AlkB from Gammaproteobacteria is a dioxygenase that repairs alkylated DNA. The site considered here spans several of its strands and loops, with a mix of hydrophobic, polar and charged residues.

The target sequence: MTLTELSLPDAELHYLPSFLERKEADCLLQLLQQRVNWRQDRIRLFGREHLIPRLQAFQSDPGIHYTYSGLRLAGSDWLPTLRPLKQRLESLCSQPFNALLLNLYRDGQDAMGWHADNEPELGPNPLIASISLGAERRFRLRHNTHRETHTLILEHGSLLLMAGPTQHHWQHCLPRSRRCREPRINLTFRLIHV

The starting design, a helical minibinder of 90 residues: MDLSKLSEEELKEFARKQREKAKAEGISINDHLNQLIDILKEEAGFGIEFIFDLSFYLGKLDPSGSWTDEEKAEAFVKFAADFQREKLAE

Predicted complex (target, then binder):
């Protein structure tokens, strides 16, 4: 199965629905639920604290620092089972990845609001490799100026590559899903420039 | 509360009135904006994602946290209006 380029203006998006075989994706989902030290961080807005509506973890090479959504993330070592996957993605993308942000959406009430992956540490045109596991959730893209919105269903075991000028022109989100009762894990591989 | 139909000038006036209400009640603008958030959650069905999108938005615009009450209120009402418009357009 080959990567499919999504034909959107001002974007470079490639999607592969079966990047991981089902058995591999099932095993990885179960392992990550059990082995990752998931945290639910807090933000403060107008003096009130709010739990973020998801769990997160951050794995990285030594010495990598990253601030994401206003939260400073301290990297832990790569889980050994994730290194073959990292190497596969590096070969596919012809670049290294030194950081991995993991998001666990426990059910459809967990979500991620509109944002871009445009932190300065990522450089001007980051290539973001996103693997989805578990519940198949709506992923939405919105153009910053053209009011154009698109919806993808990110399938279990799929790969989405966001590259080129995408983060300059589009935002993305994972909206709440009233019907979804099963967990989703997202693995977002990044190259953080030191 | 429906801010989606208000012009930019009407939003500024709405923000000014909110600052005046907070002053009249003897509460901080932060406390008043928290009350507006509670109203939006109840009346407009805003979920937790509104709080996070707003926090992210304000963090990008005022990373030092030095904004005046006027600037906070205006940014809040503009964001809330845009949030409502996006929900209606979906």
């Amino acid at each position: 199965m080959t990567l499919t380029e999504l034909s959107l203006p001002d974007a470079e998006l490639h999607y592969l629905p079966s990047f991981l075989e089902r058995k591999e994706a099932d095993c990885l989902l179960q392992l990550l639920q059990q082995r990752v030290n998931w945290r639910q961080d807090r933000i403060r807005l107008f003096g009130r604290e709010h739990l973020i509506p998801r769990l997160q973890a951050f794995q990285s090479d030594p010495g990598i620092h990253y601030t994401y959504s206003g939260l400073r993330l301290a990297g832990s070592d790569w889980l050994p089972t994730l290194r073959p996957l990292k190497q596969r993605l590096e070969s596919l993308c012809s670049q290294p990845f030194n950081a991995l942000l993991l998001n666990l959406y426990r059910d459809g009430q967990d979500a991620m609001g509109w944002h871009a992956d445009n932190e300065p540490e990522l450089g001007p045109n980051p290539l973001i490799a996103s693997i989805s596991l578990g519940a198949e959730r709506r992923f939405r893209l919105r153009h910053n100026t053209h009011r154009e919105t698109h919806t993808l269903i990110l399938e279990h075991g799929s790969l989405l590559l966001m590259a080129g000028p995408t983060q300059h022109h589009w935002q993305h989100c994972l909206p709440r899903s009233r019907r979804c009762r099963e967990p989703r894990i997202n693995l977002t591989f990044r190259l953080i420039h030191v | 509360m429906d801010l989606s139909k208000l012009s930019e000038e009407e939003l500024k006036e709405f923000a000014r009135k909110q600052r005046e209400k907070a002053k009249a009640e003897g509460i901080s603008i932060n406390d008043h904006l928290n009350q507006l958030i509670d109203i939006l959650k109840e009346e407009a069905g805003f979920g937790i994602e509104f709080i996070f999108d707003l926090s992210f938005y304000l963090g990008k615009l005022d990373p030092s946290g030095s904004w005046t009450d006027e600037e906070k209120a205006e940014a809040f009402v503009k964001f809330a209006a845009d949030f409502q418009r996006e929900k209606l357009a979906e």

All structures and effects on binding described here come from computation, and none has been measured. Each candidate is made from the best design so far, called the parent, and compared with it.

What happens with the swap I51R? The binder's I51 sits on helix 3, against the target's L45 and H50.

Result: The candidate ranks far lower, with no reliable predicted pose. A long, charged arginine is probably a poor replacement for a compact hydrophobic side chain beside L45.

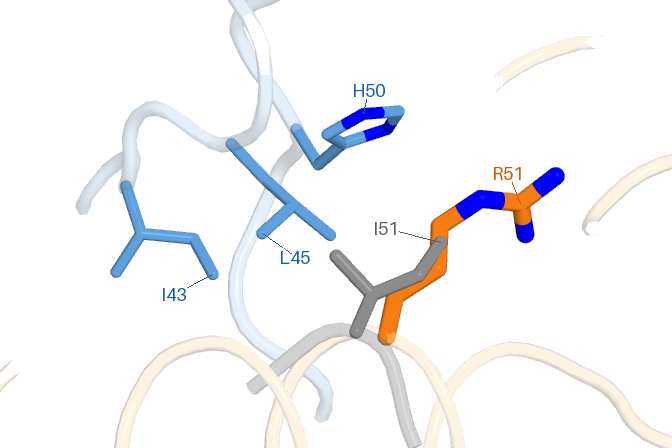
I51R near target residues I43, L45 and H50, with the old side chain in gray, the new one in orange and the target's residues in blue. Dashes in these pictures mark polar contacts in a single prediction; the text counts only contacts that most of the models share.

How does I51Y fare? It puts an aromatic ring where isoleucine meets the target's L45 and H50.

Result: It comes out behind in the prediction, though by less than arginine. No dependable pose emerges, but the ring may be too bulky for this spot.

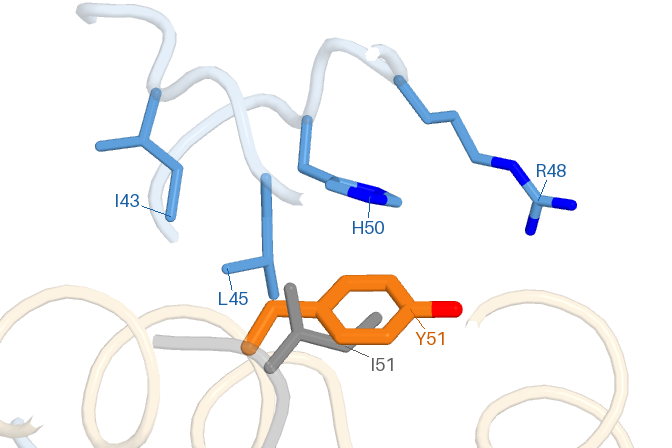
I51Y with the target's I43, L45, R48 and H50.

What about N34L + I37L + G47Q + I51Y? On binder helix 2, N34 hydrogen-bonds to the backbone of target F46 and leans on R48, while I37 touches F46. The binder's loop residue G47 grazes target R176, and I51 meets L45 and H50.

Result: The combination ranks far lower and cannot be placed on the target with confidence. I51Y is already unfavorable alone, and losing the N34 hydrogen bond may add to the cost, though the three added swaps cannot be separated.

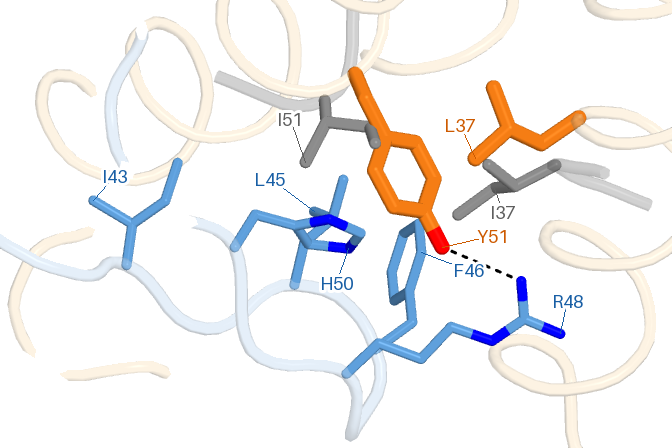
I51Y and I37L beside the target's I43, L45, F46, R48 and H50.

What does N34M do alone? Methionine replaces the amide that bonds to the target's F46 backbone and rests against R48.

Result: This candidate comes out far behind in the prediction, with an uncertain pose. Like leucine, methionine cannot reproduce that hydrogen bond, which suggests the bond helps position helix 2.

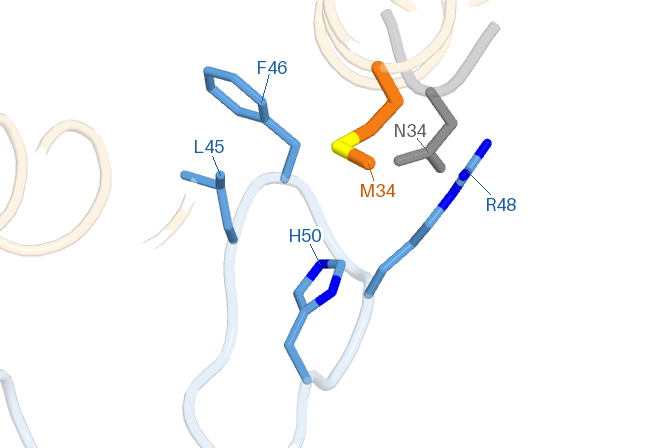
N34M among target residues L45, F46, R48 and H50.

How does L54F compare? The leucine, on binder helix 3, lies against the target's L45 and F46.

Result: It ranks about level with the parent and is not kept. Phenylalanine touches the same residues, while the binder's L58 loses contact with F46. The larger ring seems to redistribute the packing without improving it.

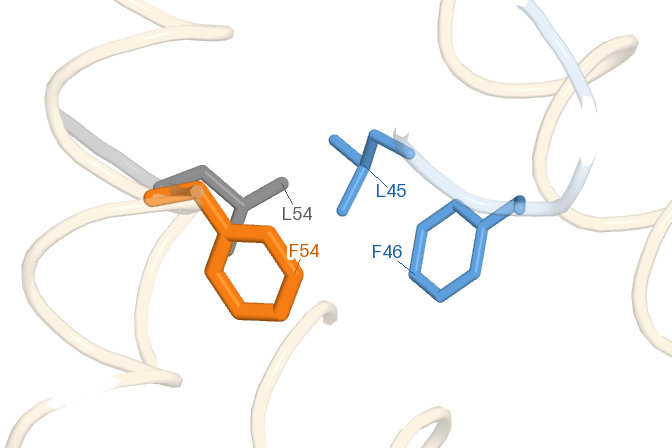
L54F next to the target's L45 and F46.

Does L88K make a difference? L88, on binder helix 4, has no lasting contact with the target.

Result: The prediction is essentially unchanged, and the parent stays. Lysine finds no consistent partner either, which probably explains why the added charge matters so little.

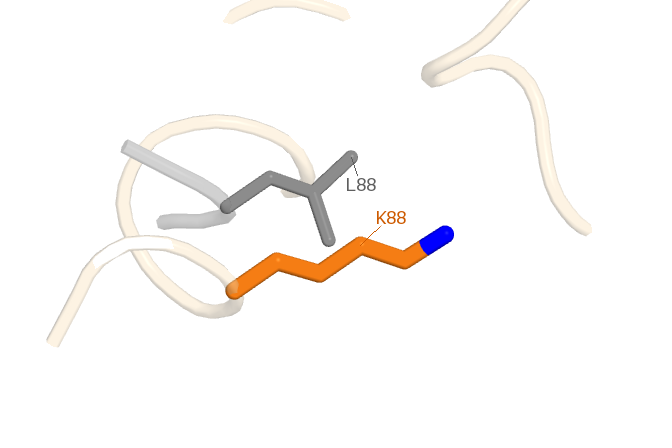
L88K, with no target residue near enough to be drawn.

What comes of L33M? L33, on helix 2, is one of the binder residues surrounding target F46.

Result: Candidate and parent rank about the same, so leucine remains. Methionine still touches F46 and appears to be an adequate hydrophobic substitute. Elsewhere, the salt bridge from binder E90 to target R140 disappears at no evident cost.

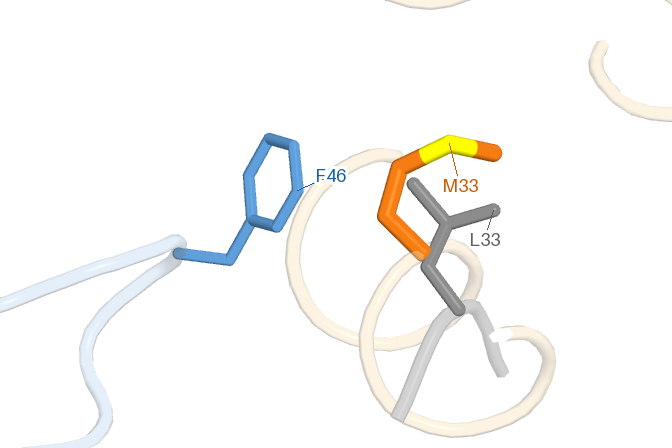
L33M beside the target's F46.

And I51G? Glycine removes the side chain that contacts the target's L45 and H50.

Result: The design ranks far lower, and its pose is unreliable. Glycine likely leaves a gap and may also loosen helix 3. Together with arginine and tyrosine, it points to a preference for a medium-sized hydrophobic residue here.

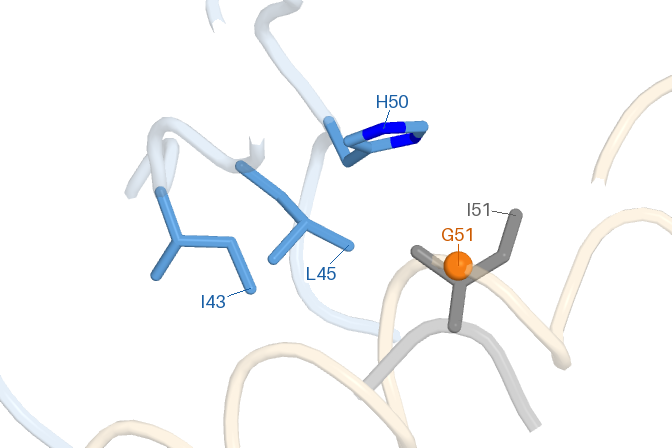
I51G with target residues I43, L45 and H50.

What is the effect of E86D? On binder helix 4, E86 rests against target R142 and forms a salt bridge with it.

Result: The two come out about even in the prediction, and the starting design is still the parent. The shorter aspartate gives up the packing but keeps the salt bridge, so either acid appears to reach far enough.

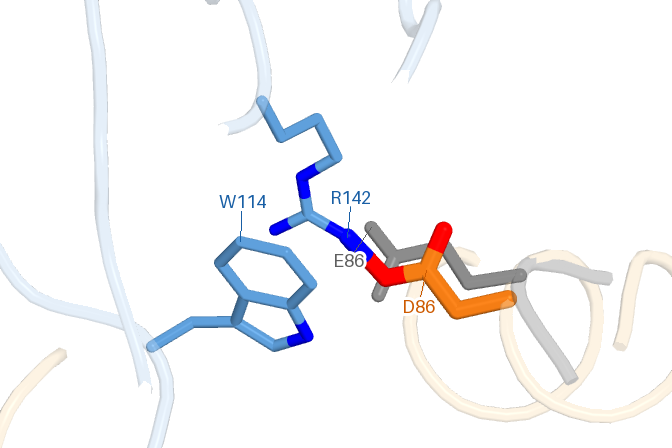
E86D near the target's W114 and R142.

Where does S55H land? The small serine on binder helix 3 only brushes the target's I43, R44 and L45.

Result: It ranks higher and becomes the parent. Histidine settles against I43, plausibly filling space that serine leaves open. The binder's D53 also gains packing against target W114, while its F56 loses touch with target S69 and its E90 no longer pairs with target R140.

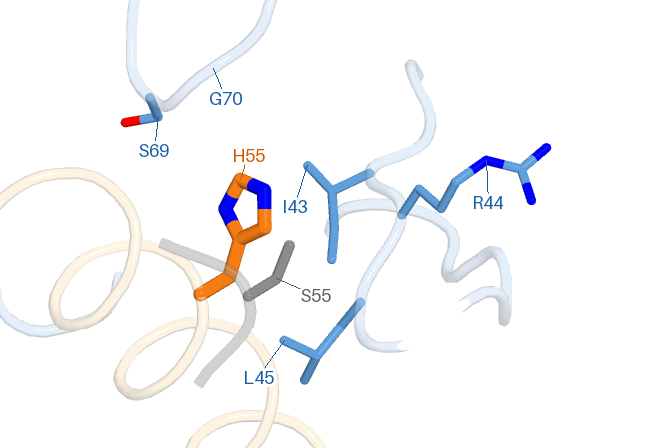
S55H with the target's I43, R44, L45, S69 and G70.

What follows from adding a hydroxyl with F56Y? In the new parent, F56 on helix 3 lies against the target's loop residues H115 and A116.

Result: The candidate comes out far ahead in the prediction, and F56Y is carried forward with S55H. Tyrosine keeps the contact with H115 and hydrogen-bonds to the A116 backbone. The likely advantage is that the ring still packs while the hydroxyl satisfies a polar group on the loop.

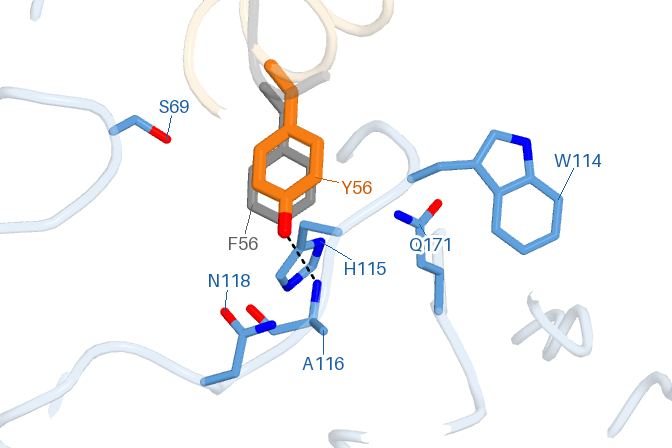
F56Y among target residues S69, W114, H115, A116, N118 and Q171.

How does S28P + D53E + W67F + E86D perform? The binder's S28 and W67 lie in loops and have no regular target partner. Its D53, on helix 3, hydrogen-bonds to the backbone of target W114, and its E86 pairs with target R142.

Result: This set ranks higher, and all four swaps pass into the parent. E53 keeps the backbone bond and presses against G113 and W114, while D86 bridges to both R142 and R147. The binder's Y56 also gains a hydrogen bond to target N118. A closer fit along that loop may help, but no single swap can take the credit, and E86D alone is neutral in the starting design.

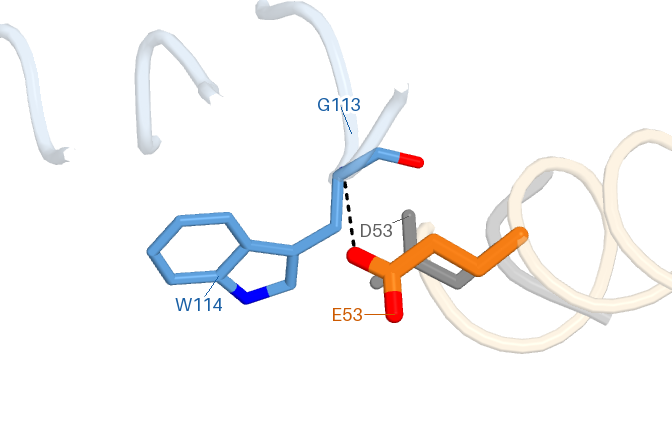
D53E beside the target's G113 and W114.

What does L33E bring? It places an acid where the binder's leucine touches target F46.

Result: It comes out behind in the prediction and is dropped. Glutamate still reaches F46, but the binder's L54 loses its contact with that residue. Since methionine is tolerated, the likely problem is a charge within a hydrophobic cluster.

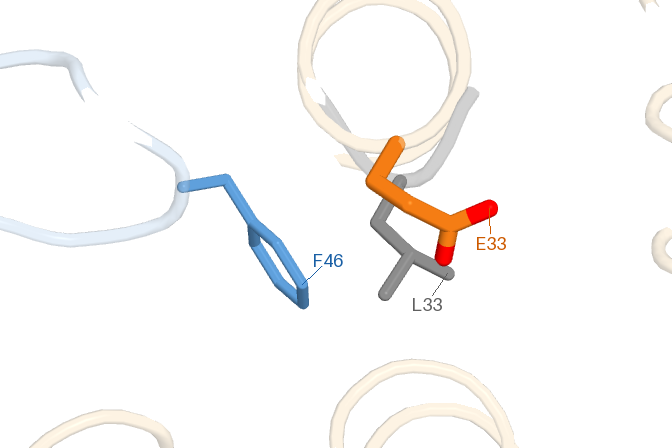
L33E next to target residue F46.

How about N30D? N30, also on binder helix 2, contacts the same target residue, F46.

Result: The ranking hardly moves, and the parent keeps its asparagine. Aspartate has a similar shape and maintains the contact. This position may be more open to water than position 33, making a charge easier to accommodate.

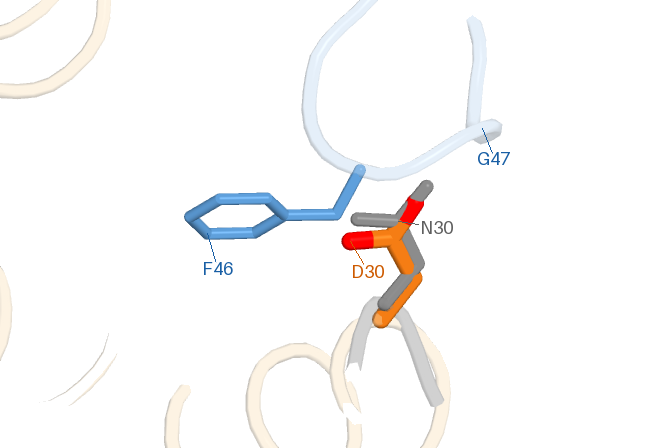
N30D with the target's F46 and G47.

What happens with D38Y + I48M + E53M + L54I? On binder helix 2, D38 forms a salt bridge with target R48. On helix 3, I48 touches target P53, E53 lies against G113 and W114 and bonds to the W114 backbone, and L54 meets L45 and F46.

Result: The candidate ranks far lower, with no trustworthy pose, and is set aside. Removing both acids plausibly costs their polar contacts, though altered packing at positions 48 and 54 could also contribute.

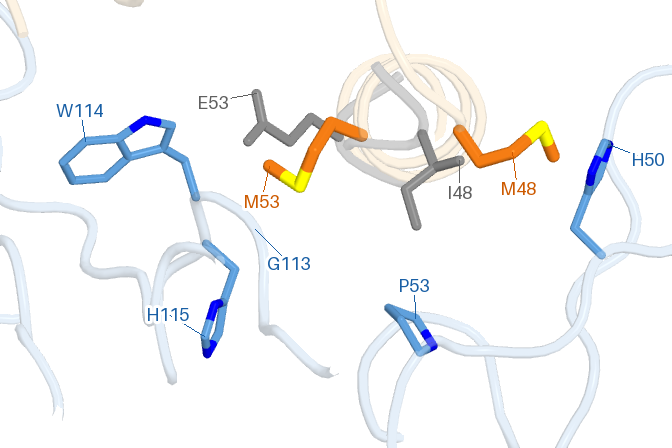
I48M and E53M laid onto the parent's pose, with target residues H50, P53, G113, W114 and H115.

The best design overall carries S28P + D53E + S55H + F56Y + W67F + E86D. It comes out far ahead of the start in the prediction, and its interface is modelled with confidence.

Its sequence: MDLSKLSEEELKEFARKQREKAKAEGIPINDHLNQLIDILKEEAGFGIEFIFELHYYLGKLDPSGSFTDEEKAEAFVKFAADFQRDKLAE

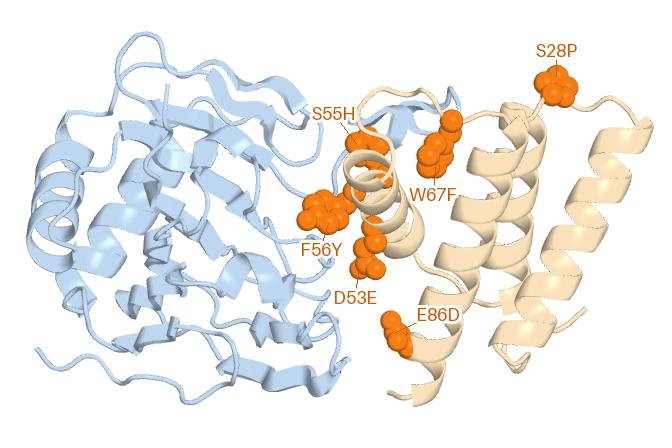
The whole final complex, with the target in pale blue, the binder in pale orange and the side chains that differ from the start as orange spheres.

So what does this target want from a binder? The predictions favor hydrophobic cover for the target's L45 and F46, supplied by binder residues including L33, I37, L54, L58 and F76, with F52 lying against the neighboring I43 and H50 to P53. Position 33 accepts leucine or methionine, and 54 accepts leucine or phenylalanine. Position 51 prefers isoleucine to every alternative tried, and 34 favors an asparagine that can bond to the target's backbone.

Along helix 3, the predictions favor histidine at 55 to reach target I43 and, most strongly, tyrosine at 56 to combine packing with hydrogen bonds to the target loop holding A116 and N118. The best design also has an acid at 53 for the W114 backbone, and acids at 38, 49, 86 and 90 facing target arginines, although their individual worth is not established and the E90 bridge looks dispensable.

For predicted binding, the things to avoid are a charge, a bulky ring or a missing side chain at binder position 51, an acid at 33, and a hydrophobic replacement for N34.